Scientist: The target is a DUF721 domain-containing protein, with this sequence: MAGGRSLVRLDPVHRGERIEVWQARAYSVPVDPLLPLERMTEPYTAVATITIDAGTAYVQGMHGEMSRAIMRSFRARLRAIGVSRIRWQRQRARGVKQVEQEA

The starting nanobody, numbered sequentially along the chain, is: QVQLVESGGGLVQAGGSLRLSCAASGRTSSNADMGWFRQAPGKEREFVAVVFWLFGSTDYAHSVKGRFTISRDNAKNTVYLQMNSLKPEDTAVYYCAVEEGGFLDERYAYWGQGTQVTVSS

Predicted starting complex, target first:
Amino acid sequence: MAGGRSLVRLDPVHRGERIEVWQARAYSVPVDPLLPLERMTEPYTAVATITIDAGTAYVQGMHGEMSRAIMRSFRARLRAIGVSRIRWQRQRARGVKQVEQEA
Amino acid sequence: QVQLVESGGGLVQAGGSLRLSCAASGRTSSNADMGWFRQAPGKEREFVAVVFWLFGSTDYAHSVKGRFTISRDNAKNTVYLQMNSLKPEDTAVYYCAVEEGGFLDERYAYWGQGTQVTVSS
């Protein structure tokens, strides 16, 4: 999908040998995922922090607007960087709630 | 392992309202996304609405935005679809769907048996 636009882009923050940290940003219209972030003119509508360990993405700090299209794009972008499993988690008064799924 | 029971369908005049309910039983959890799809005769099943597990946010098919409202009662494991300003084009079998963390992308959803909604002109 060369030159393809998407609703979600992933940008690395830290790429260690075992642990990687990425930021995910979602948009209301498809954007160029390769355009340097400082040149983006579209505002993002959702954001999350992703920690990747051994092919599993741990998604935290998700904030913003959600849609089925955004989630499909997010999963596709994760697969493109080698993620096979996604763990969703949310802080609650009683601790962390988690859901795990295939990317 | 999950049983979904839809109710609330029926015959209604155009411009009218209906409220669908779907009660989930079995091994559902508060971590499930819940929603509605519909299938008109001779057409493929299409997405209608979802309420996500994550933050309780919602998404709607463009054709129903502003007319339909999805909500859920976590204590009863029940999802509701309030359908206002109904049109003949909304005539279909409406299916409840549940998916753990899948955002109703239909890969691993459990489905109800459906409830008929018929909108007469």
């Amino acid at each position: 999908m060369a030159g393809g636009r998407s609703l979600v882009r992933l940008d690395p923050v830290h790429r260690g040998e075992r642990i990687e940290v990425w930021q995910a940003r979602a948009y209301s219209v498809p954007v160029d995922p390769l355009l340097p972030l400082e040149r983006m003119t579209e505002p993002y509508t959702a954001v999350a922090t992703i920690t990747i360990d051994a092919g599993t993405a741990y998604v935290q700090g998700m904030h913003g607007e959600m849609s089925r299209a955004i989630m499909r794009s997010f999963r596709a972008r994760l697969r493109a960087i080698g993620v096979s499993r996604i763990r969703w988690q949310r802080q609650r008064a009683r601790g962390v709630k988690q859901v795990e799924q295939e990317a | 392992q999950v049983q979904l029971v839809e109710s609330g369908g029926g015959l209604v005049q155009a411009g009218g309202s209906l409220r669908l309910s779907c009660a989930a039983s079995g091994r559902t959890s508060s971590n499930a996304d819940m929603g509605w799809f519909r299938q008109a005769p001779g057409k493929e099943r299409e997405f209608v609405a979802v309420v996500f597990w994550l933050f309780g946010s919602t998404d709607y098919a463009h054709s129903v935005k502003g007319r339909f409202t999805i909500s859920r009662d976590n204590a009863k494991n029940t999802v509701y679809l309030q359908m206002n300003s109904l049109k003949p084009e909304d005539t279909a079998v409406y299916y409840c769907a549940v998916e753990e963390g899948g955002f109703l992308d239909e890969r691993y959803a459990y489905w109800g048996q459906g409830t008929q909604v018929t909108v007469s002109s």

Structures and binding effects here, however plausible, are computed rather than measured.

What happens with Val50→Ile + Phe55→Pro in the binder?

Colleague: The modelled interaction gets weaker, so the starting design remains the incumbent. Both positions are in CDR2, where Val50 rests against the target's Arg68 and Phe55 against its Met62. The variant has no reliable placement on the target. Proline removes an aromatic ring and restricts the backbone, while isoleucine adds bulk, so either could be responsible.

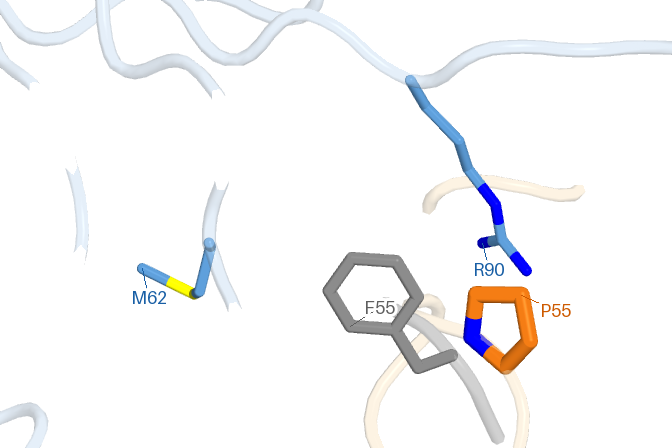
Phe55→Pro near target Met62 and Arg90, with the old side chain gray, the new one orange and target residues blue. Throughout, dashed lines are the polar contacts of just the one model drawn; the text goes by what most predictions agree on, which may be fewer bonds.

Scientist: What about Gly56→Asp in the same loop?

Colleague: It is predicted to be beneficial, and this variant becomes the incumbent. Glycine has no lasting contact, whereas aspartate forms a salt bridge with the target's Arg90. That charge pairing apparently outweighs the loss of two links, from binder Arg107 and Tyr108 to target Glu102.

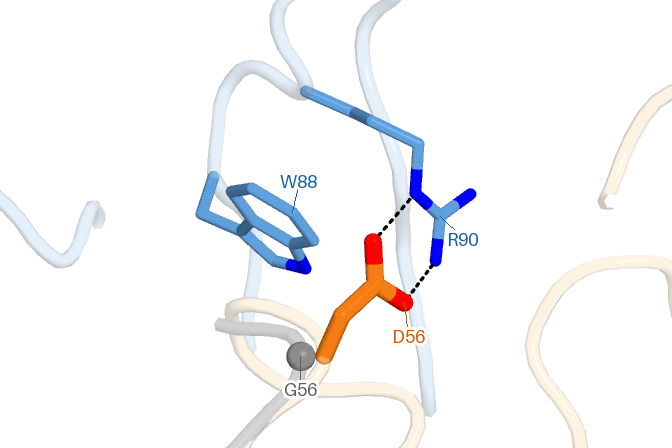
Gly56→Asp beside target Trp88 and Arg90, with the old binder laid onto the new pose.

Scientist: How does Asp56→Arg + Asp59→Gly fare?

Colleague: It is far inferior by the score, and both aspartates stay. In the incumbent, Asp56 pairs with target Arg90, while Asp59, also in CDR2, touches target Ser67 and hydrogen-bonds to the backbone of Arg68. No dependable complex emerges for the variant. Arginine may repel Arg90, and glycine has no side chain to accept that hydrogen bond.

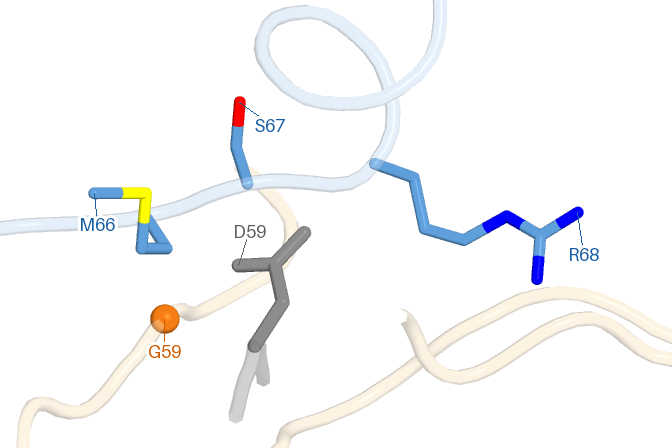
Asp59→Gly with target Met66, Ser67 and Arg68.

Scientist: And Phe55→Thr + Asp59→Phe?

Colleague: The predicted effect is strongly negative, so neither is kept. The incumbent's Phe55 lies against a hydrophobic patch of target Val59, Met62 and Trp88. Threonine would cover less of it, and phenylalanine at binder position 59 cannot reproduce aspartate's hydrogen bond. Both explanations are inferences, because the variant's binding geometry is uncertain.

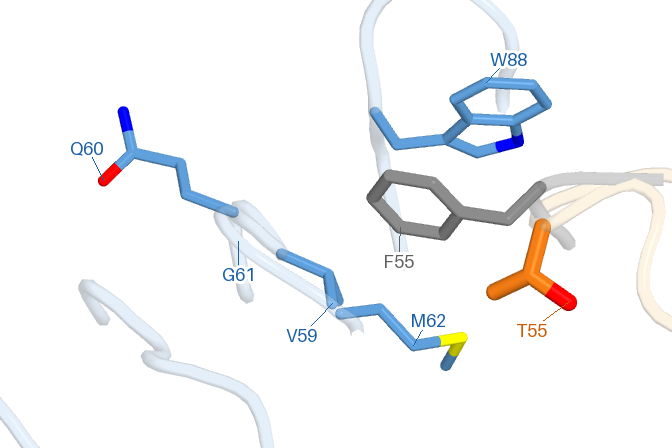
Phe55→Thr laid onto the earlier pose, near target Val59, Met62 and Trp88.

Scientist: What does Trp53→Tyr + Leu104→Glu do?

Colleague: The modelled interaction gets much stronger, making this the incumbent. Trp53 in CDR2 spreads across target strand residues including Ile86, Trp88 and Val99. The smaller tyrosine retains a backbone hydrogen bond to Arg90 and contact with Gln101. In CDR3, Leu104 only grazes target Arg68, whereas glutamate lies against Arg72 and forms a salt bridge with Arg79.

The binder also shifts, bringing its Leu54 onto target Ile86 and its Phe55 onto target Phe74. The gain could come from this repacking, the new charge pair or both.

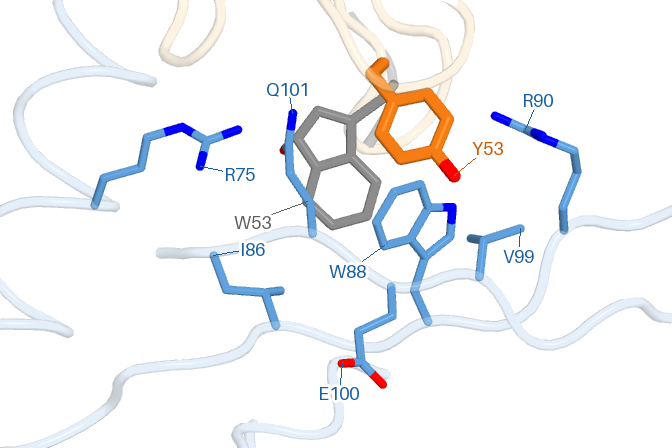
Trp53→Tyr among target Ile86, Trp88, Arg90, Val99 and Gln101.

Scientist: From there, what about Tyr53→Gln + Glu104→Leu?

Colleague: That variant is superior by the score and takes over as incumbent. Gln53 keeps the backbone hydrogen bond to target Arg90 and adds one through its side chain. The restored Leu104 gives up the salt bridge but lies along target Arg68 and Arg72, with a backbone hydrogen bond to the latter. Arginine's hydrocarbon stem can accommodate such a nonpolar neighbour.

In CDR1, Asn31 gains a hydrogen bond to the backbone of target Glu100, and Asp33 gains one to target Gln101. With leucine back, the advance over the earlier Trp53 incumbent belongs to glutamine.

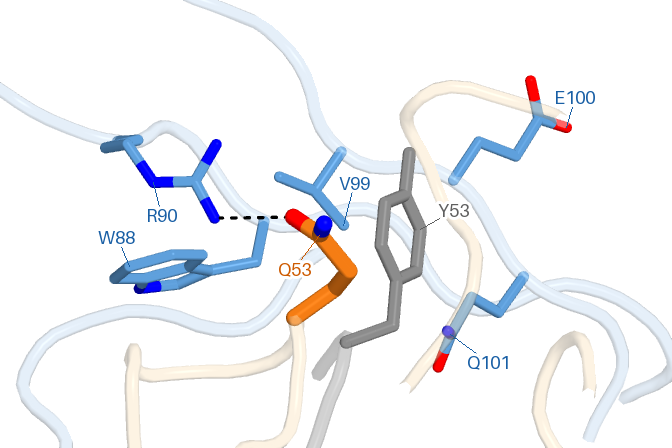
Tyr53→Gln with target Trp88, Arg90, Glu100 and Gln101.

Scientist: What is predicted for Asp59→Leu + Gly101→Val?

Colleague: A large negative effect, leaving the incumbent in place. Leucine cannot make Asp59's hydrogen bond to the target's Arg68 backbone. Gly101 in CDR3 bonds through its own backbone to target Arg75, and a branched side chain might disturb that arrangement. The variant has no trustworthy pose to help separate these possibilities.

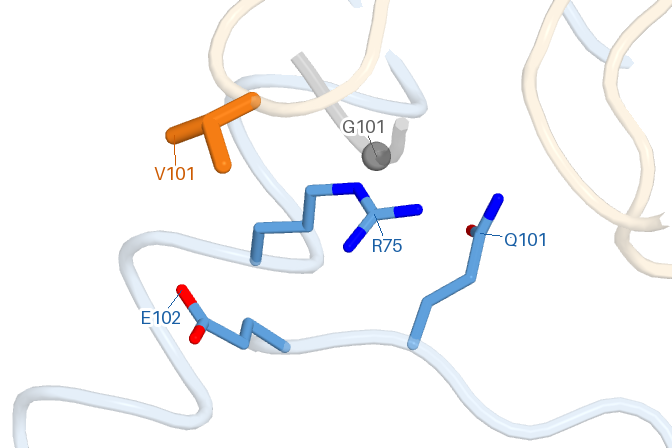
Gly101→Val laid onto the earlier pose, near target Arg75, Gln101 and Glu102.

Scientist: How about Asn31→Ile alone?

Colleague: It is predicted to be highly deleterious and is dropped. Asn31 touches target Glu100 and hydrogen-bonds to its backbone, while its own backbone bonds to target Gln101. Isoleucine holds no steady contact, and binder Asp33 also loses its bond to Gln101. A polar side chain seems to help secure CDR1 along this strand.

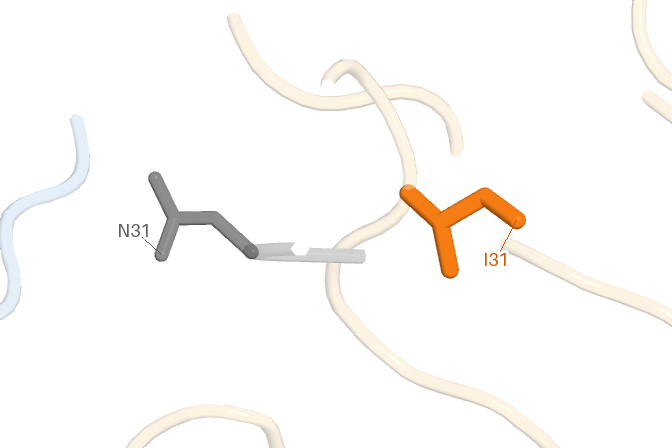
Asn31→Ile, with the old binder laid onto the new pose and no target residue close enough to draw.

Scientist: What comes of Phe52→Ile + Ser57→Tyr?

Colleague: The modelled interaction gets much weaker, and the incumbent stands. In CDR2, Phe52 sits against target Ser67, Arg68 and Met71, contacts that isoleucine fails to maintain. Tyr57 keeps serine's contact with target Met66, adds a hydrogen bond to its backbone and reaches Ser67. Those additions may be too little to replace the ring at 52, particularly as CDR1 loses its bonds to target Gln101.

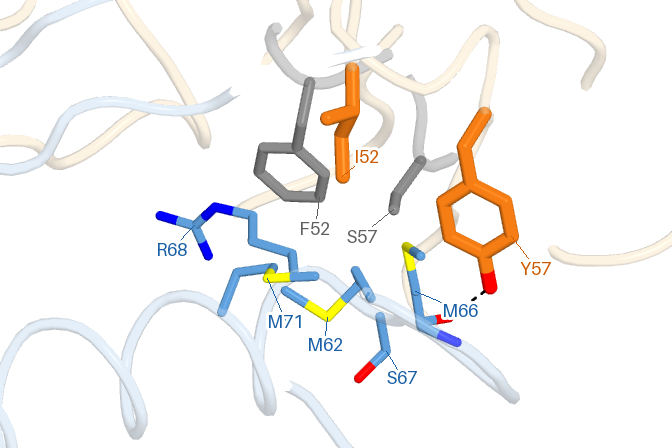
Phe52→Ile + Ser57→Tyr beside target Met66, Ser67, Arg68 and Met71.

Scientist: And Ser30→Ile + Phe55→Asn?

Colleague: By the score it is far inferior, so it is set aside. Position 30 in CDR1 has no stable contact with either side chain. Phe55, however, nestles among target Val59, Met62, Met66, Met71 and Trp88, and asparagine trades all that for a hydrogen bond to the Gly64 backbone. The binder moves and CDR1 loses hydrogen bonds. Lost hydrophobic packing is the likelier cause.

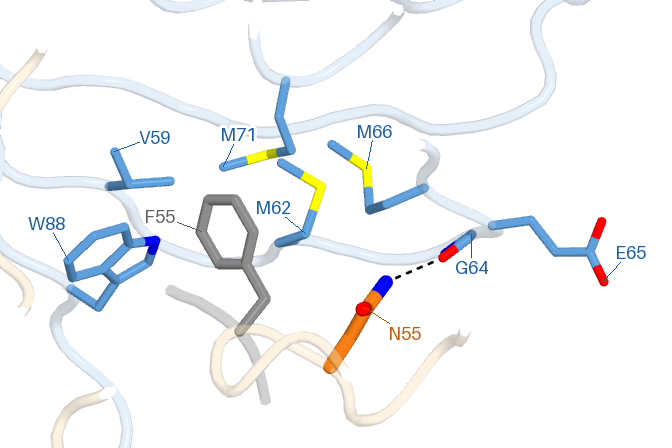
Phe55→Asn with target Val59, Met62, Gly64, Met66, Met71 and Trp88.

Scientist: Where does Phe55→Tyr + Asp56→Pro land?

Colleague: The pair is predicted to be strongly deleterious and is not adopted. Asp56 leans on target Trp88 and Arg90, and proline would remove its salt bridge while constraining the loop. Tyrosine would bring a hydroxyl into Phe55's nonpolar surroundings. The prediction settles on no convincing complex, so these remain chemical expectations.

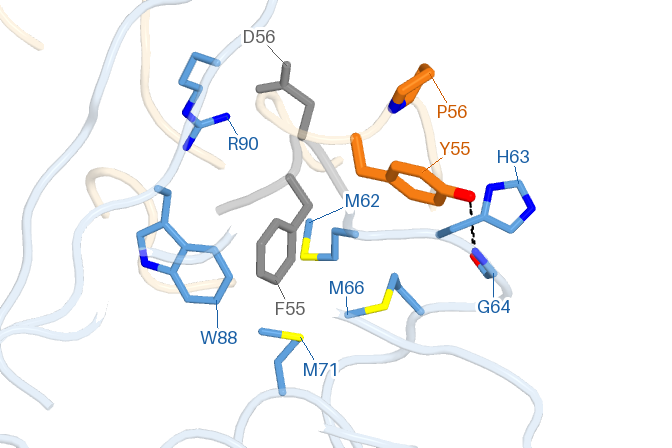
Phe55→Tyr + Asp56→Pro near target Met62, Met66, Met71, Trp88 and Arg90.

Scientist: What about Gln53→Tyr + Leu54→Ala?

Colleague: The predicted effect is sharply negative, and the incumbent holds. Tyr53 touches target Arg90 and Val99 and retains the backbone bond, but lacks glutamine's side-chain bond. Leu54 contacts target Met71 and Ile86, whereas alanine meets Trp88, and neighbouring binder Phe55 loses much of its packing. Since tyrosine featured in an earlier incumbent, I suspect the alanine more.

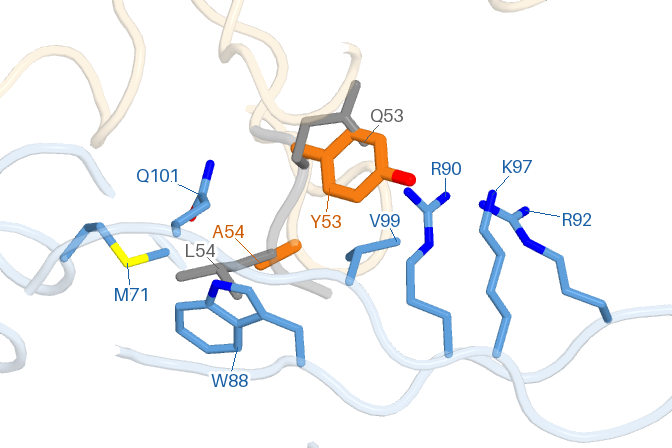
Gln53→Tyr + Leu54→Ala with target Met71, Trp88, Arg90 and Val99.

Scientist: How does Asn31→Ser + Ser57→Ile compare?

Colleague: The modelled interaction gets weaker, so neither mutation carries forward. Ser31 preserves the backbone bond to target Gln101 but loses the contacts with target Glu100, perhaps because it is too short. Ile57 touches target Met66 as serine does, though binder Phe52 slips off Ser67. Polarity alone may be insufficient at 31, but either mutation could contribute.

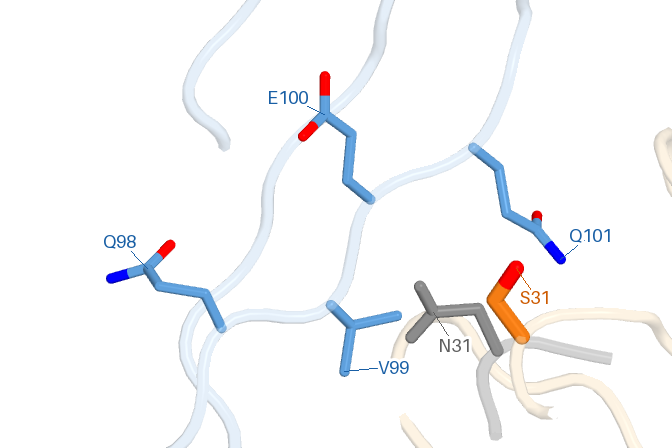
Asn31→Ser alongside target Gln98, Val99, Glu100 and Gln101.

Scientist: What happens with Asp56→Arg + Asp105→Ser?

Colleague: This variant is far inferior by the score and is discarded. It cannot be placed on the target with confidence. Asp105 in CDR3 only brushes target Arg72 in the incumbent, so suspicion falls on position 56, where a positive charge replaces the partner of target Arg90.

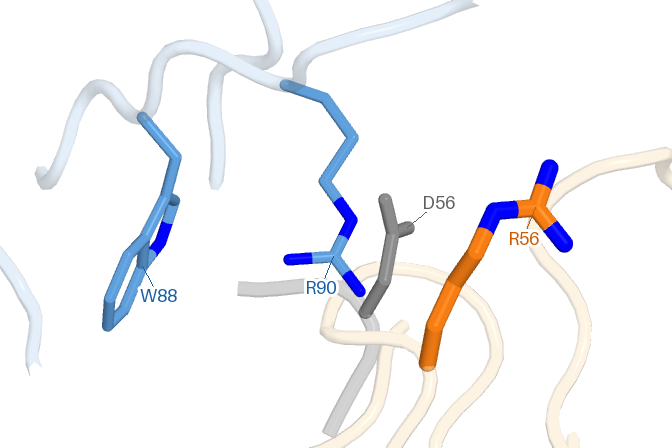
Asp56→Arg beside target Trp88 and Arg90.

Scientist: And Phe52→Asp + Glu100→Asn in the binder?

Colleague: Together they are predicted to be very deleterious, and the incumbent is unchanged. The binder's Glu100, in CDR3, has no persistent target contact. Aspartate at 52 might seem a match for target Arg68, but it removes the ring that covers Ser67, Arg68 and Met71. No reliable pose results, and lost packing is a plausible reason.

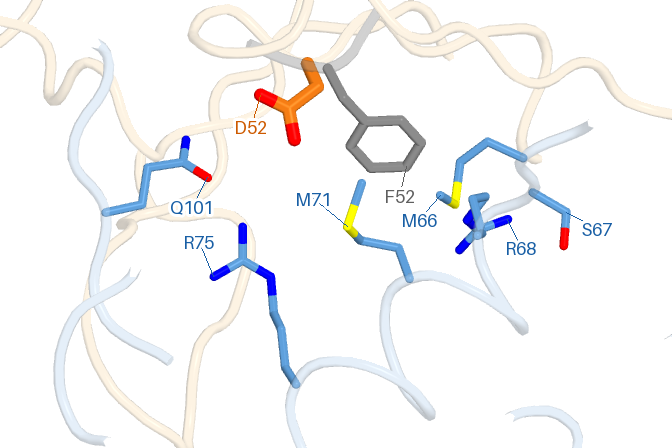
Phe52→Asp laid onto the earlier pose, near target Ser67, Arg68 and Met71.

Scientist: What does Ala32→Ser do?

Colleague: It is predicted to be neutral, so alanine stays. This CDR1 position goes from no steady contact to a glancing one with target Gln101, and binder Phe103 gains a backbone hydrogen bond to target Arg68. There appears to be room for a hydroxyl, but little benefit from it.

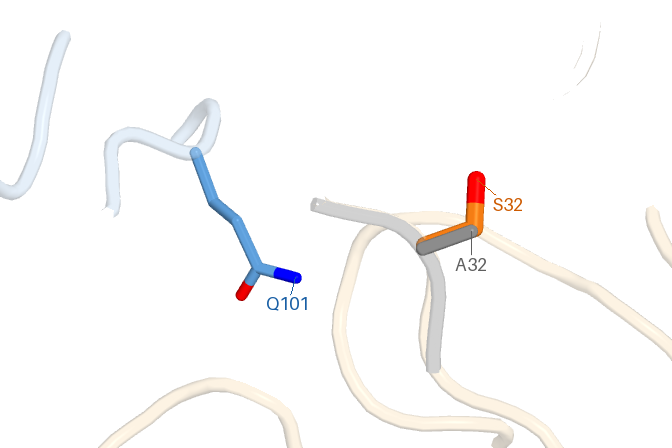
Ala32→Ser next to target Gln101.

Scientist: What about Leu54→Ala by itself?

Colleague: The modelled interaction becomes far weaker, and leucine is retained. Alanine exchanges target Met71 and Ile86 for Trp88, Val99 and a backbone bond to Arg90. Meanwhile, binder Phe55 loses target Val59, and binder Asp56 no longer rests against Trp88 and Arg90. New polar contacts elsewhere do not compensate. This mutation is sufficient for a large predicted loss, suggesting that leucine's bulk also helps seat its neighbours.

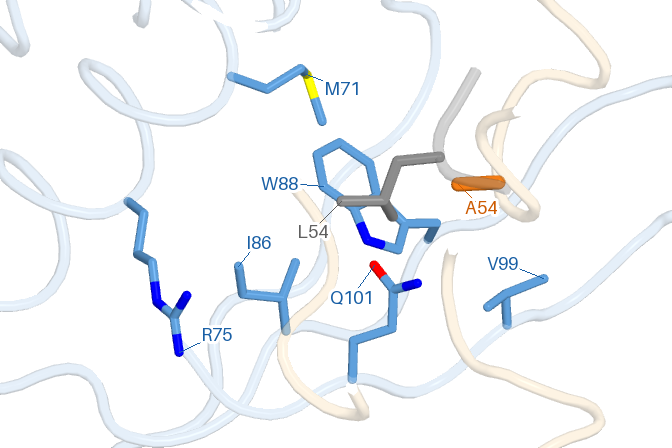
Leu54→Ala among target Met71, Ile86, Trp88 and Val99.

Scientist: How does Phe55→Tyr + Leu104→Asp turn out?

Colleague: Its predicted effect is strongly negative, so the incumbent remains. Tyr55 hydrogen-bonds to the backbone of target Val59 and still touches Met62 and Trp88, but leaves Met66 and Met71. Asp104 forms a salt bridge with target Arg72 while losing Arg68. An earlier incumbent carried an acid at 104, which points tentatively to the tyrosine, although aspartate is shorter than glutamate.

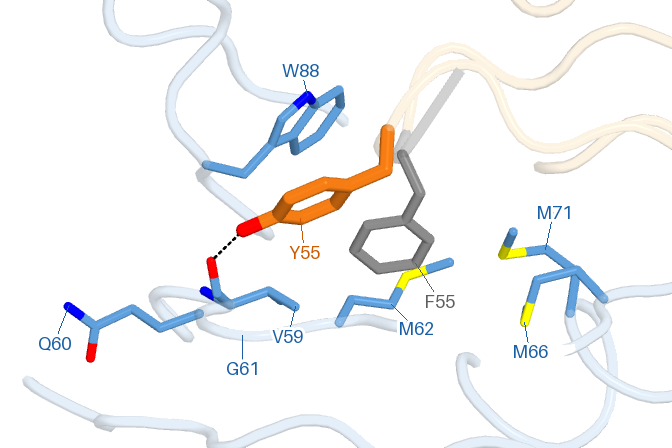
Phe55→Tyr with target Val59, Met62, Met66, Met71 and Trp88.

Scientist: And Leu104→Val?

Colleague: It is about level by the score, and leucine stays. Valine keeps contact with target Arg72 but gives up the backbone bond to it and the packing against Arg68. Those interactions appear dispensable here.

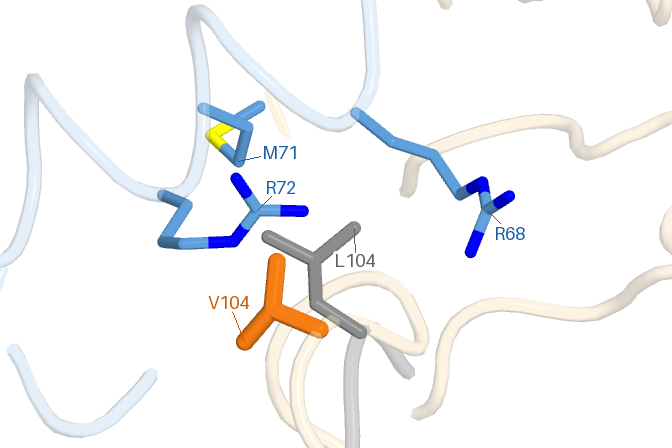
Leu104→Val near target Arg68, Met71 and Arg72.

Scientist: Which design is best overall?

Colleague: The incumbent carrying Trp53→Gln + Gly56→Asp relative to the start. Its modelled interaction is much stronger than the starting design's, and its interface is predicted with confidence.

Its sequence is: QVQLVESGGGLVQAGGSLRLSCAASGRTSSNADMGWFRQAPGKEREFVAVVFQLFDSTDYAHSVKGRFTISRDNAKNTVYLQMNSLKPEDTAVYYCAVEEGGFLDERYAYWGQGTQVTVSS

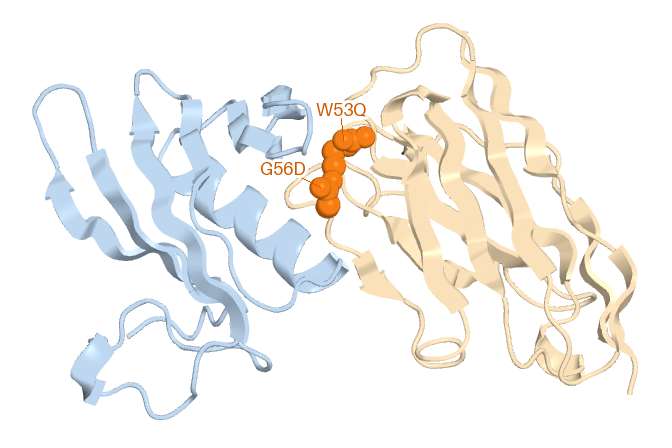
The final complex, with the target pale blue, the binder pale orange and side chains that differ from the start as orange spheres.

Scientist: What does this target want from a binder?

Colleague: The predictions favor a hydrophobic CDR2 core bordered by well-placed polar groups. Binder Phe52 covers target Ser67, Arg68 and Met71, Leu54 reaches Met71 and Ile86, and Phe55 fills the methionine-rich patch beside Trp88. Around that core, they favor glutamine at 53 and aspartate at 56 to engage target Arg90, asparagine at 31 for the backbone of target Glu100, and aspartate at 59 for the backbone of target Arg68. The case for binder positions 52, 55 and 59 is less direct, since they change only in paired mutations.

Binder position 32 accepts alanine or serine, and 104 accepts leucine or valine. The predictions disfavor shrinking the core residues or making them polar, putting arginine or proline opposite target Arg90, and replacing the hydrogen-bonding side chains at binder positions 31 and 59 with hydrophobic ones.